# Mutating a nanobody against a DUF4911 protein

The target is a DUF4911 domain-containing protein from Sandaracinus amylolyticus.

Target sequence: MSDTTDGASHVPLGEGLVVRRLRMQPSDIVRLRGILAGYDGLASAHGDRTGVVVLVTTTDREAELDEWLEDVAREIALEVIAE

Starting nanobody, numbered sequentially along the chain: QVQLVESGGGLVQAGGSLRLSCAVSGRTLSTWAVGWFRQAPGKEREFVAGIQWKSGKTYVADSAKGRFTISRDNAKNSVYLQMDSLKPEDTALYYCAATNRYLRLSEATVDDFDYWGQGTQVTVSS

The predicted pose of the binder on its target:
Amino acid sequence: MSDTTDGASHVPLGEGLVVRRLRMQPSDIVRLRGILAGYDGLASAHGDRTGVVVLVTTTDREAELDEWLEDVAREIALEVIAE
Amino acid sequence: QVQLVESGGGLVQAGGSLRLSCAVSGRTLSTWAVGWFRQAPGKEREFVAGIQWKSGKTYVADSAKGRFTISRDNAKNSVYLQMDSLKPEDTALYYCAATNRYLRLSEATVDDFDYWGQGTQVTVSS
């Protein structure tokens, strides 16, 4: 059962990549992806069915991603998960 | 769980300086932000300053801007509030607090923070 993850928990830390693991309501994942799509490839989103989302971006966009998450947090409850 | 222990409070003359420390322990990898709040007798607890745990980005409330500086030492898992040019109105019980929730520090409120220290008293005499 745990073998069928969609890749959210398996995204490796690569050279030059930044990863953010978040907990949110599963119903908010579609909304988060929709908002993210308007931000010119800011990050890739890899969710699972339990409400864990992994966002991956490049090191040079780390600050931009965190600013974006602060803005999204006004509308979607987002918790940090240990990396 | 995150645990917070404040230290460094005391009595100081107006115009003086004091440095508060907050030792942060436990599951700190999930921490988004650590902040300082203060509560004067008969008043509501108010946000003073905060720091994003990983990025180090800071915010200082208007009442303390230019006088207080917040910083961290990742090696010691500690957050510091340097208070300069102290005034009698800075007299309060100062609390360290932490949250796992993403938020913008300029909008931080008491309800955003789930983990609290016991507080350390700062008394500024004229």
């Amino acid at each position: 059962m745990s073998d069928t993850t969609d890749g959210a928990s398996h995204v490796p830390l690569g050279e030059g990549l930044v990863v953010r693991r978040l907990r949110m309501q599963p119903s908010d994942i579609v909304r988060l992806r929709g908002i993210l799509a308007g931000y010119d490839g800011l990050a890739s989103a890899h969710g699972d069915r339990t409400g864990v989302v992994v966002l991956v971006t490049t090191t040079d966009r780390e600050a931009e991603l965190d600013e974006w998450l602060e803005d999204v947090a006004r509308e979607i409850a987002l918790e940090v998960i240990a990396e | 769980q995150v645990q917070l222990v404040e230290s460094g409070g005391g009595l100081v003359q107006a115009g003086g300086s004091l440095r508060l420390s907050c030792a942060v322990s436990g599951r700190t990898l999930s921490t988004w932000a650590v902040g300082w709040f203060r509560q004067a007798p008969g008043k509501e607890r108010e946000f003073v300053a905060g720091i994003q745990w990983k990025s180090g980005k800071t915010y200082v409330a208007d009442s303390a801007k230019g006088r207080f500086t917040i910083s961290r030492d990742n090696a010691k898992n500690s957050v510091y509030l340097q208070m300069d040019s102290l005034k009698p109105e800075d007299t309060a019980l100062y609390y360290c607090a932490a949250t796992n929730r993403y938020l913008r520090l300029s909008e931080a409120t008491v309800d955003d923070f789930d983990y609290w220290g016991q507080g350390t008293q700062v008394t500024v005499s004229s």

All structures and binding effects here are computed, and would need experiments to confirm them.

## G56S and L103G

In the starting binder, Gly56 in CDR2 has no stable contact with the target, while Leu103 in CDR3 only grazes the target's Glu70 and Ala73. With G56S and L103G, predicted binding is essentially unchanged.

Ser56 and Gly103 behave much like the residues they replace, suggesting that neither side chain contributes much here. Contacts gained elsewhere bring no net benefit, and the starting sequence remains the working design.

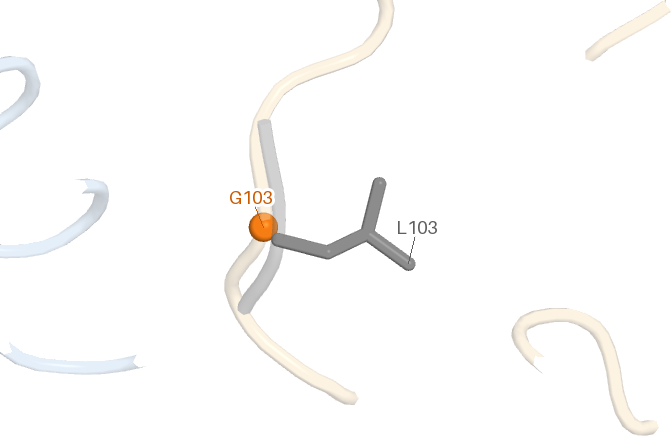
L103G has no target residue near enough to draw; close-ups show old side chains in gray, new ones in orange and target residues in blue. Throughout, dashed lines are the polar contacts of just the one model drawn; the text goes by what most predictions agree on, which may be fewer bonds.

## Y102W

The binder's Tyr102, in CDR3, rests against target Leu22, Leu69, Leu78 and Val80, and shares a backbone hydrogen bond with Leu78. Changed to tryptophan, it gives a design that comes out ahead in the prediction.

Trp102 keeps those contacts, reaches target Arg20, Asp66 and Glu70, and hydrogen-bonds to the Asp66 backbone. The larger ring probably covers this hydrophobic patch more fully, outweighing the contacts that binder Trp32 and Lys57 lose with target Glu70. Y102W enters the working design.

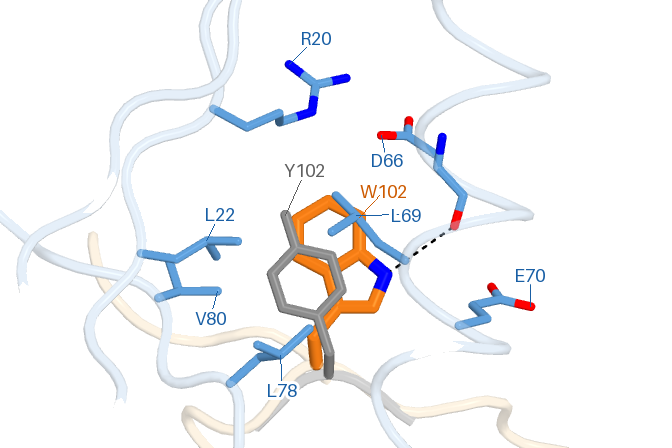
Y102W among target Arg20, Leu22, Asp66, Leu69, Glu70, Leu78 and Val80.

## R27I and R104Y

Two binder arginines change together. Arg27 in CDR1 makes no lasting contact, whereas Arg104 in CDR3 forms salt bridges with Glu67, Glu70 and Asp71 on a target helix. Predicted binding is greatly reduced, and both mutations are dropped.

No reliable bound structure emerges. Losing the positive charge beside an acidic helix is the likelier cause, although R27I is not tested separately.

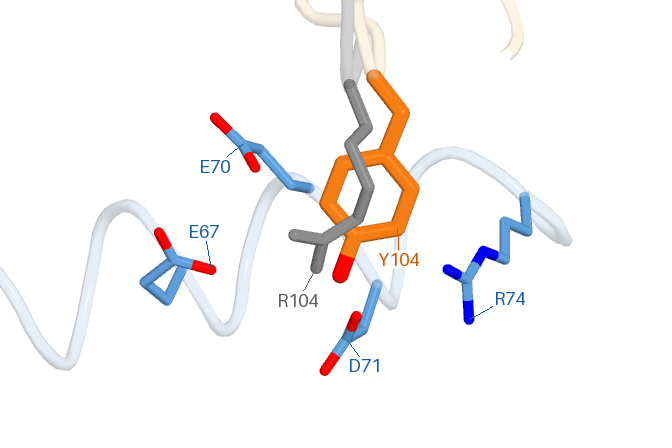
R104Y, overlaid on the earlier pose, with target Glu67, Glu70, Asp71 and Arg74.

## N100S and R101Q

In the binder's CDR3, Asn100 lies against target Glu79 and makes a backbone-to-backbone hydrogen bond with Val80, while Arg101 brushes target Leu78 and Glu79. The design with serine and glutamine here comes out far behind in the prediction and is set aside.

Its placement on the target is uncertain. Serine could make the same backbone bond, so the contacts offer no clear explanation; an altered loop shape is one possibility.

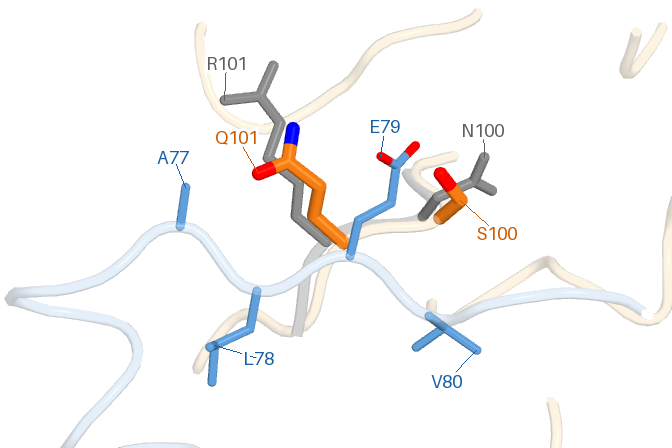
N100S and R101Q, overlaid on the earlier pose, beside target Ala77 through Val80.

## W102R

Arginine replaces binder Trp102, whose ring covers the target's patch of leucines and valine. Predicted binding is sharply reduced, with no dependable model of the complex.

Although acidic target residues lie nearby, burying a charge among hydrophobic side chains is probably too costly. Trp102 stays.

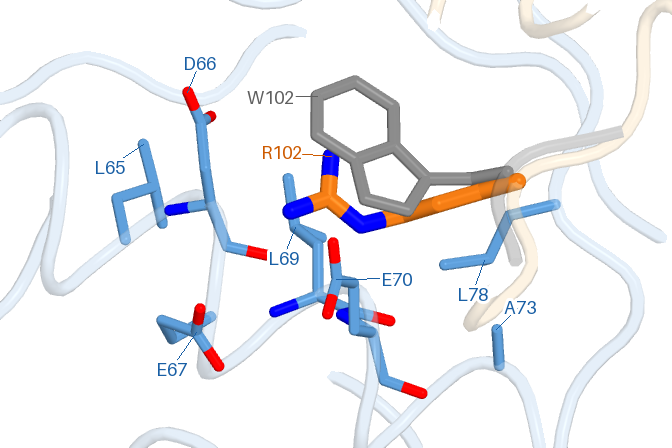
W102R, overlaid on the earlier pose, with target residues including Asp66, Leu69, Glu70 and Leu78.

## W102Y and L103G

This design returns binder Trp102, on the hydrophobic patch, to tyrosine and removes the side chain of Leu103, which skims the target helix. It comes out behind in the prediction, so neither mutation is kept.

Tyr102 holds the hydrophobic contacts but gives up target Arg20, Asp66 and Glu70. That loss is the likely reason, since L103G appeared harmless alongside G56S.

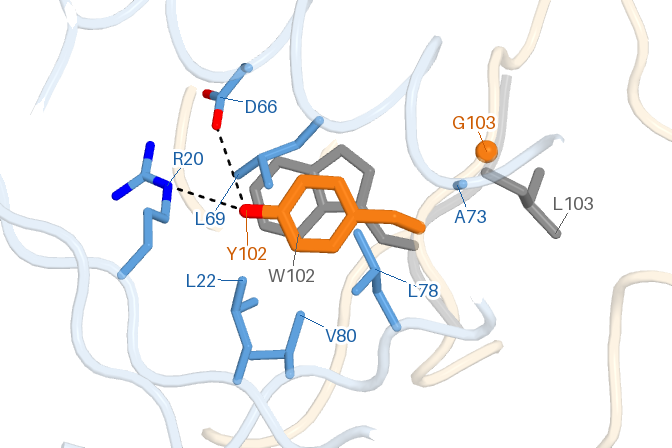
W102Y and L103G with target residues including Arg20, Asp66, Ala73 and Leu78.

## L29I and K57N

The binder's Leu29, in CDR1, leans on target Ala82, and its Lys57, in CDR2, now makes only glancing contact with target Glu67 and Glu70. After L29I and K57N, predicted binding is much reduced, and the working design stands.

The complex cannot be modelled with confidence. Isoleucine branches closer to the backbone and might disturb CDR1, while asparagine removes a charge near the acidic helix. Either could be responsible.

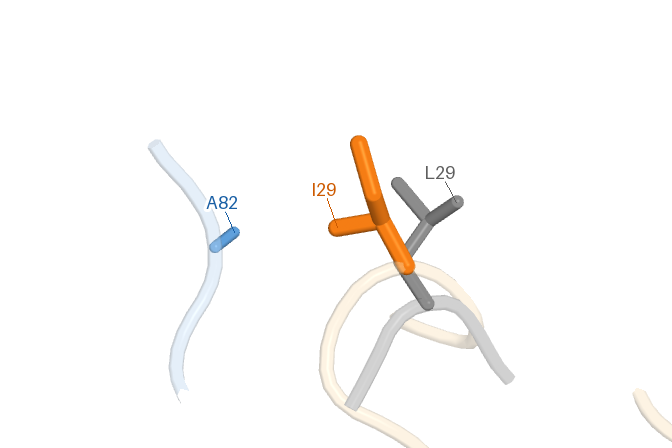
L29I beside target Ala82.

## L29S and W32F

Both mutations shrink side chains in the binder's CDR1, where Leu29 touches target Ala82 and Trp32 touches target Val80. The pair comes out far ahead in the prediction and joins the working design.

Ser29 and Phe32 keep the same partners, and binder Lys57 regains its salt bridge to target Glu70. Smaller residues may let the loops settle better, but the contacts hardly explain so large a gain, and neither mutation can be credited alone.

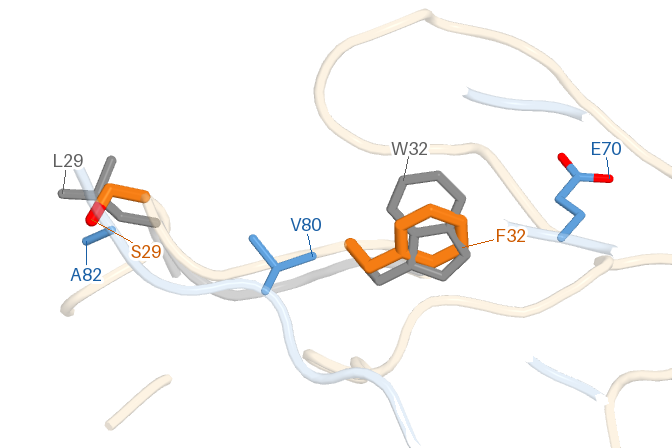
L29S and W32F with target Glu70, Val80 and Ala82.

## S30I and K57R

Binder Ser30, in CDR1, hydrogen-bonds to the backbone of target Ala82, while binder Lys57 pairs with target Glu70. With isoleucine and arginine in their places, predicted binding is reduced.

Arg57 bridges to both Glu67 and Glu70 of the target. Ile30 lies against target Ile81 and Ala82, but its side chain cannot hydrogen-bond, and binder Ser29 loses touch with Ala82. These CDR1 losses may outweigh the added salt bridge. Neither mutation is retained.

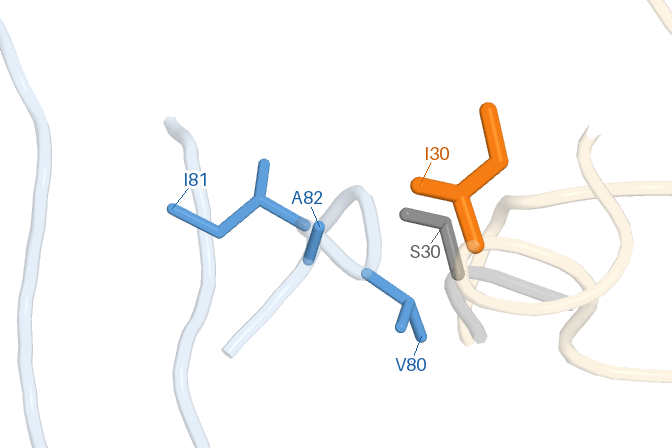
S30I beside target Val80, Ile81 and Ala82.

## W102F and L103V

Here phenylalanine replaces binder Trp102, which covers the hydrophobic patch and bonds to target Asp66, and valine replaces the lightly engaged Leu103. The prediction puts this design far behind, and it is discarded.

No convincing binding position is found. Phenylalanine is smaller than tryptophan and, unlike tryptophan or tyrosine, has no polar group for the patch's rim. That may matter, though Val103 could also strain the loop.

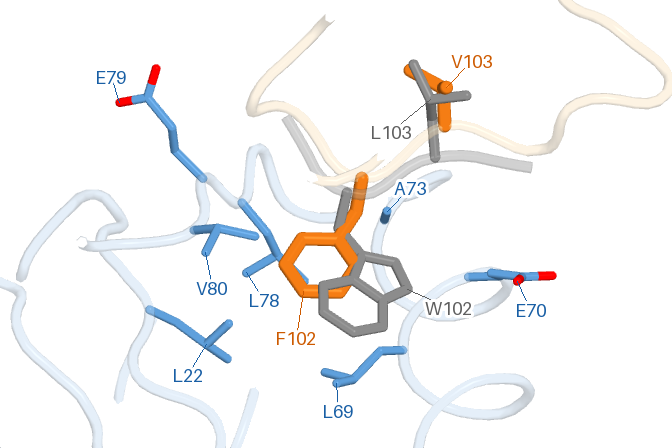
W102F and L103V with target residues including Leu22, Leu69, Ala73 and Leu78.

## S30W and L103H

Rings replace binder Ser30, bonded to target Ala82, and binder Leu103, which only brushes target Glu70 and Ala73. Predicted binding is strongly reduced, leaving the working design as it is.

Without a trustworthy structure, the cause is conjecture. Tryptophan removes the serine hydroxyl and may crowd the target, but His103 could contribute too.

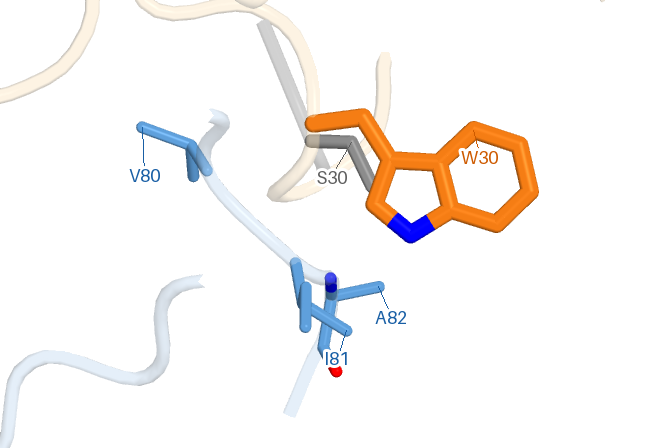
S30W, overlaid on the earlier pose, with target Val80, Ile81 and Ala82.

## S30R and R104L

These mutations alter binder Ser30, the partner of target Ala82, and binder Arg104, now salt-bridged to target Glu70 and Asp71. The result falls far behind in the prediction and is not kept.

The binding geometry is unresolved. Leucine cannot form salt bridges, and an arginine over in CDR1 is presumably too distant to take over, while also costing the serine's hydrogen bond.

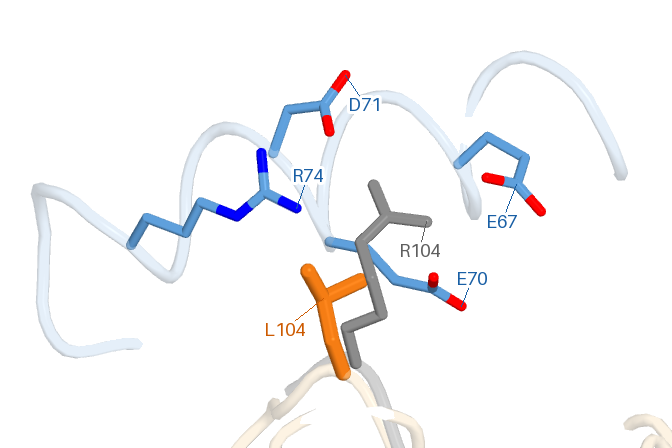
R104L, overlaid on the earlier pose, with target Glu67, Glu70, Asp71 and Arg74.

## S30L

Binder Ser30, with its hydrogen bond to the target's Ala82 backbone, now changes alone, to leucine. Predicted binding is greatly reduced, so serine stays.

Leu30 contacts target Ile81 and Ala82, but the hydrogen bond is gone. Binder Ser29 also loses Ala82, and binder Trp102 loses its bond to target Asp66 and its packing against Val80. Bulk here seems to unsettle the wider interface, consistent with the other designs that replace Ser30.

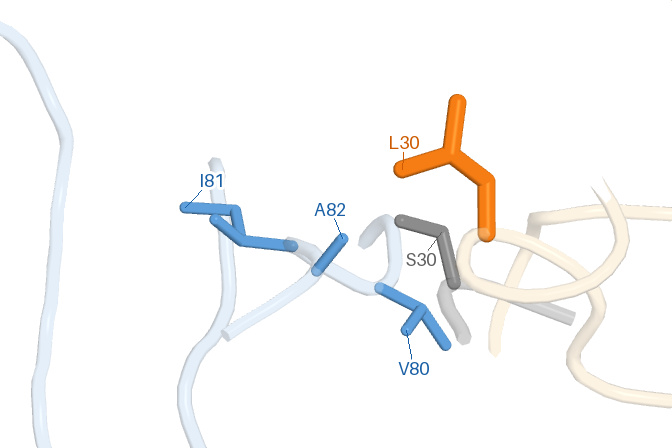
S30L beside target Val80, Ile81 and Ala82.

## W102Y

Binder Trp102 spans the hydrophobic patch and the target's Arg20, Asp66 and Glu70. With tyrosine as the sole change, the design comes out behind in the prediction.

Tyr102 retains only the hydrophobic contacts and the backbone bond to target Leu78. Tryptophan's wider reach appears to be its advantage in this setting, and the working design keeps it.

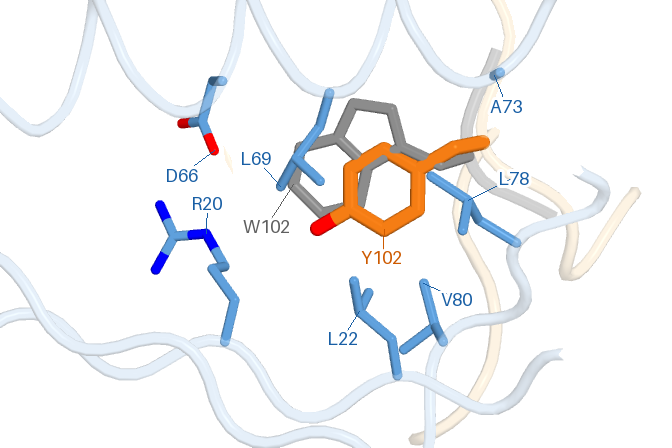
W102Y with target residues including Arg20, Leu22, Asp66, Leu69 and Leu78.

## S30N and R104H

Asparagine replaces binder Ser30, which hydrogen-bonds to target Ala82, and histidine replaces binder Arg104, which pairs with target Glu70 and Asp71. Predicted binding is sharply reduced, and neither mutation enters the working design.

The nanobody cannot be placed reliably on the target. Histidine is shorter than arginine and mostly uncharged, so it probably loses the salt bridges, while asparagine, though polar, may not fit where serine does. The two effects cannot be separated.

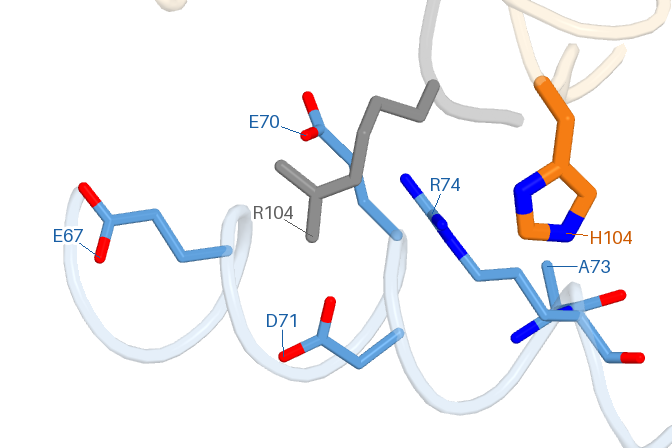
R104H with target Glu67, Glu70, Asp71, Ala73 and Arg74.

## R101F and W102Y

Tyrosine again replaces binder Trp102 on the hydrophobic patch, this time with phenylalanine in place of binder Arg101, which scarcely meets target Leu78 and Glu79. Predicted binding is improved, and both mutations are adopted.

Phe101 lies against target Ala77, Leu78 and Glu79. Tyr102 keeps the patch, reaches target Glu70 and hydrogen-bonds to Arg20 and Asp66, while binder Arg104 gains a bond to the target's Glu67 backbone. Since W102Y alone falls behind, R101F makes the difference, perhaps by seating the loop so that the tyrosine hydroxyl finds partners. Phe101 with Trp102 remains untested.

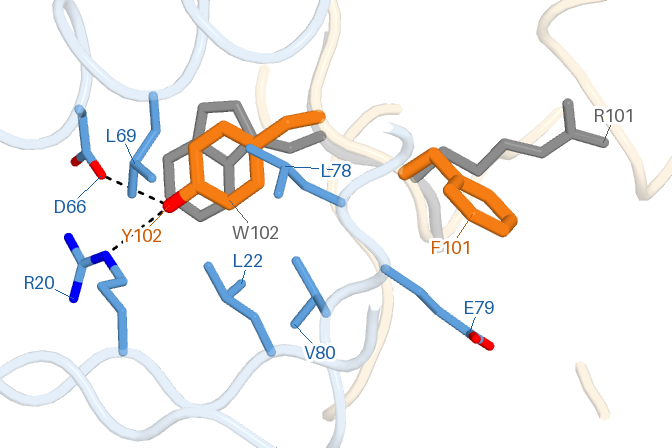
R101F and W102Y with target residues including Arg20, Asp66, Leu78 and Glu79.

## What this target wants from a binder

The best design carries L29S, W32F and R101F, with position 102 back at its original tyrosine. It comes out far ahead of the start in the prediction, with a confidently modelled interface.

Final sequence: QVQLVESGGGLVQAGGSLRLSCAVSGRTSSTFAVGWFRQAPGKEREFVAGIQWKSGKTYVADSAKGRFTISRDNAKNSVYLQMDSLKPEDTALYYCAATNFYLRLSEATVDDFDYWGQGTQVTVSS

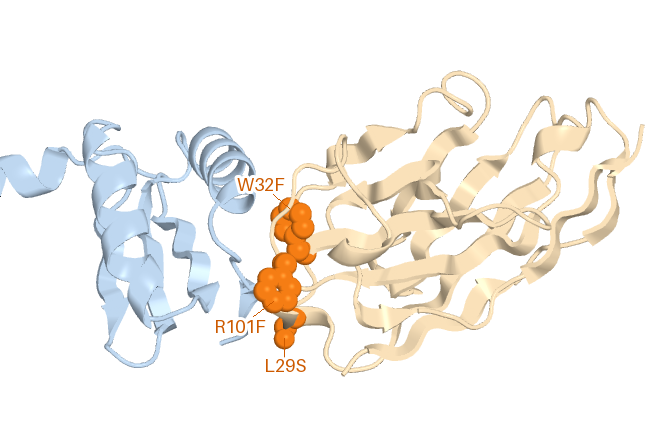
The final complex, with the target pale blue, the binder pale orange and side chains that differ from the start as orange spheres.

The predictions favor a CDR3 whose backbone pairs with the target strand, through binder Asn100 to target Val80 and binder residue 102 to target Leu78. Position 102 does best with an aromatic ring that can also hydrogen-bond: tryptophan beside Arg101 or, better, tyrosine beside Phe101.

Along the target helix, they favor complementary polar residues. Binder Arg104 and Lys57 meet the acidic side chains, Gln52 hydrogen-bonds to target Glu70, and Glu107 pairs with target Arg74. In the binder's CDR1, they favor small serines at 29 and 30 beside target Ala82, together with Phe32 against target Val80.

The predictions argue against bulk at binder position 30 and arginine at 102 and, from paired mutations only, against giving up Arg104. They also show that a side chain disfavored in one loop sequence can suit the target once its neighbor changes.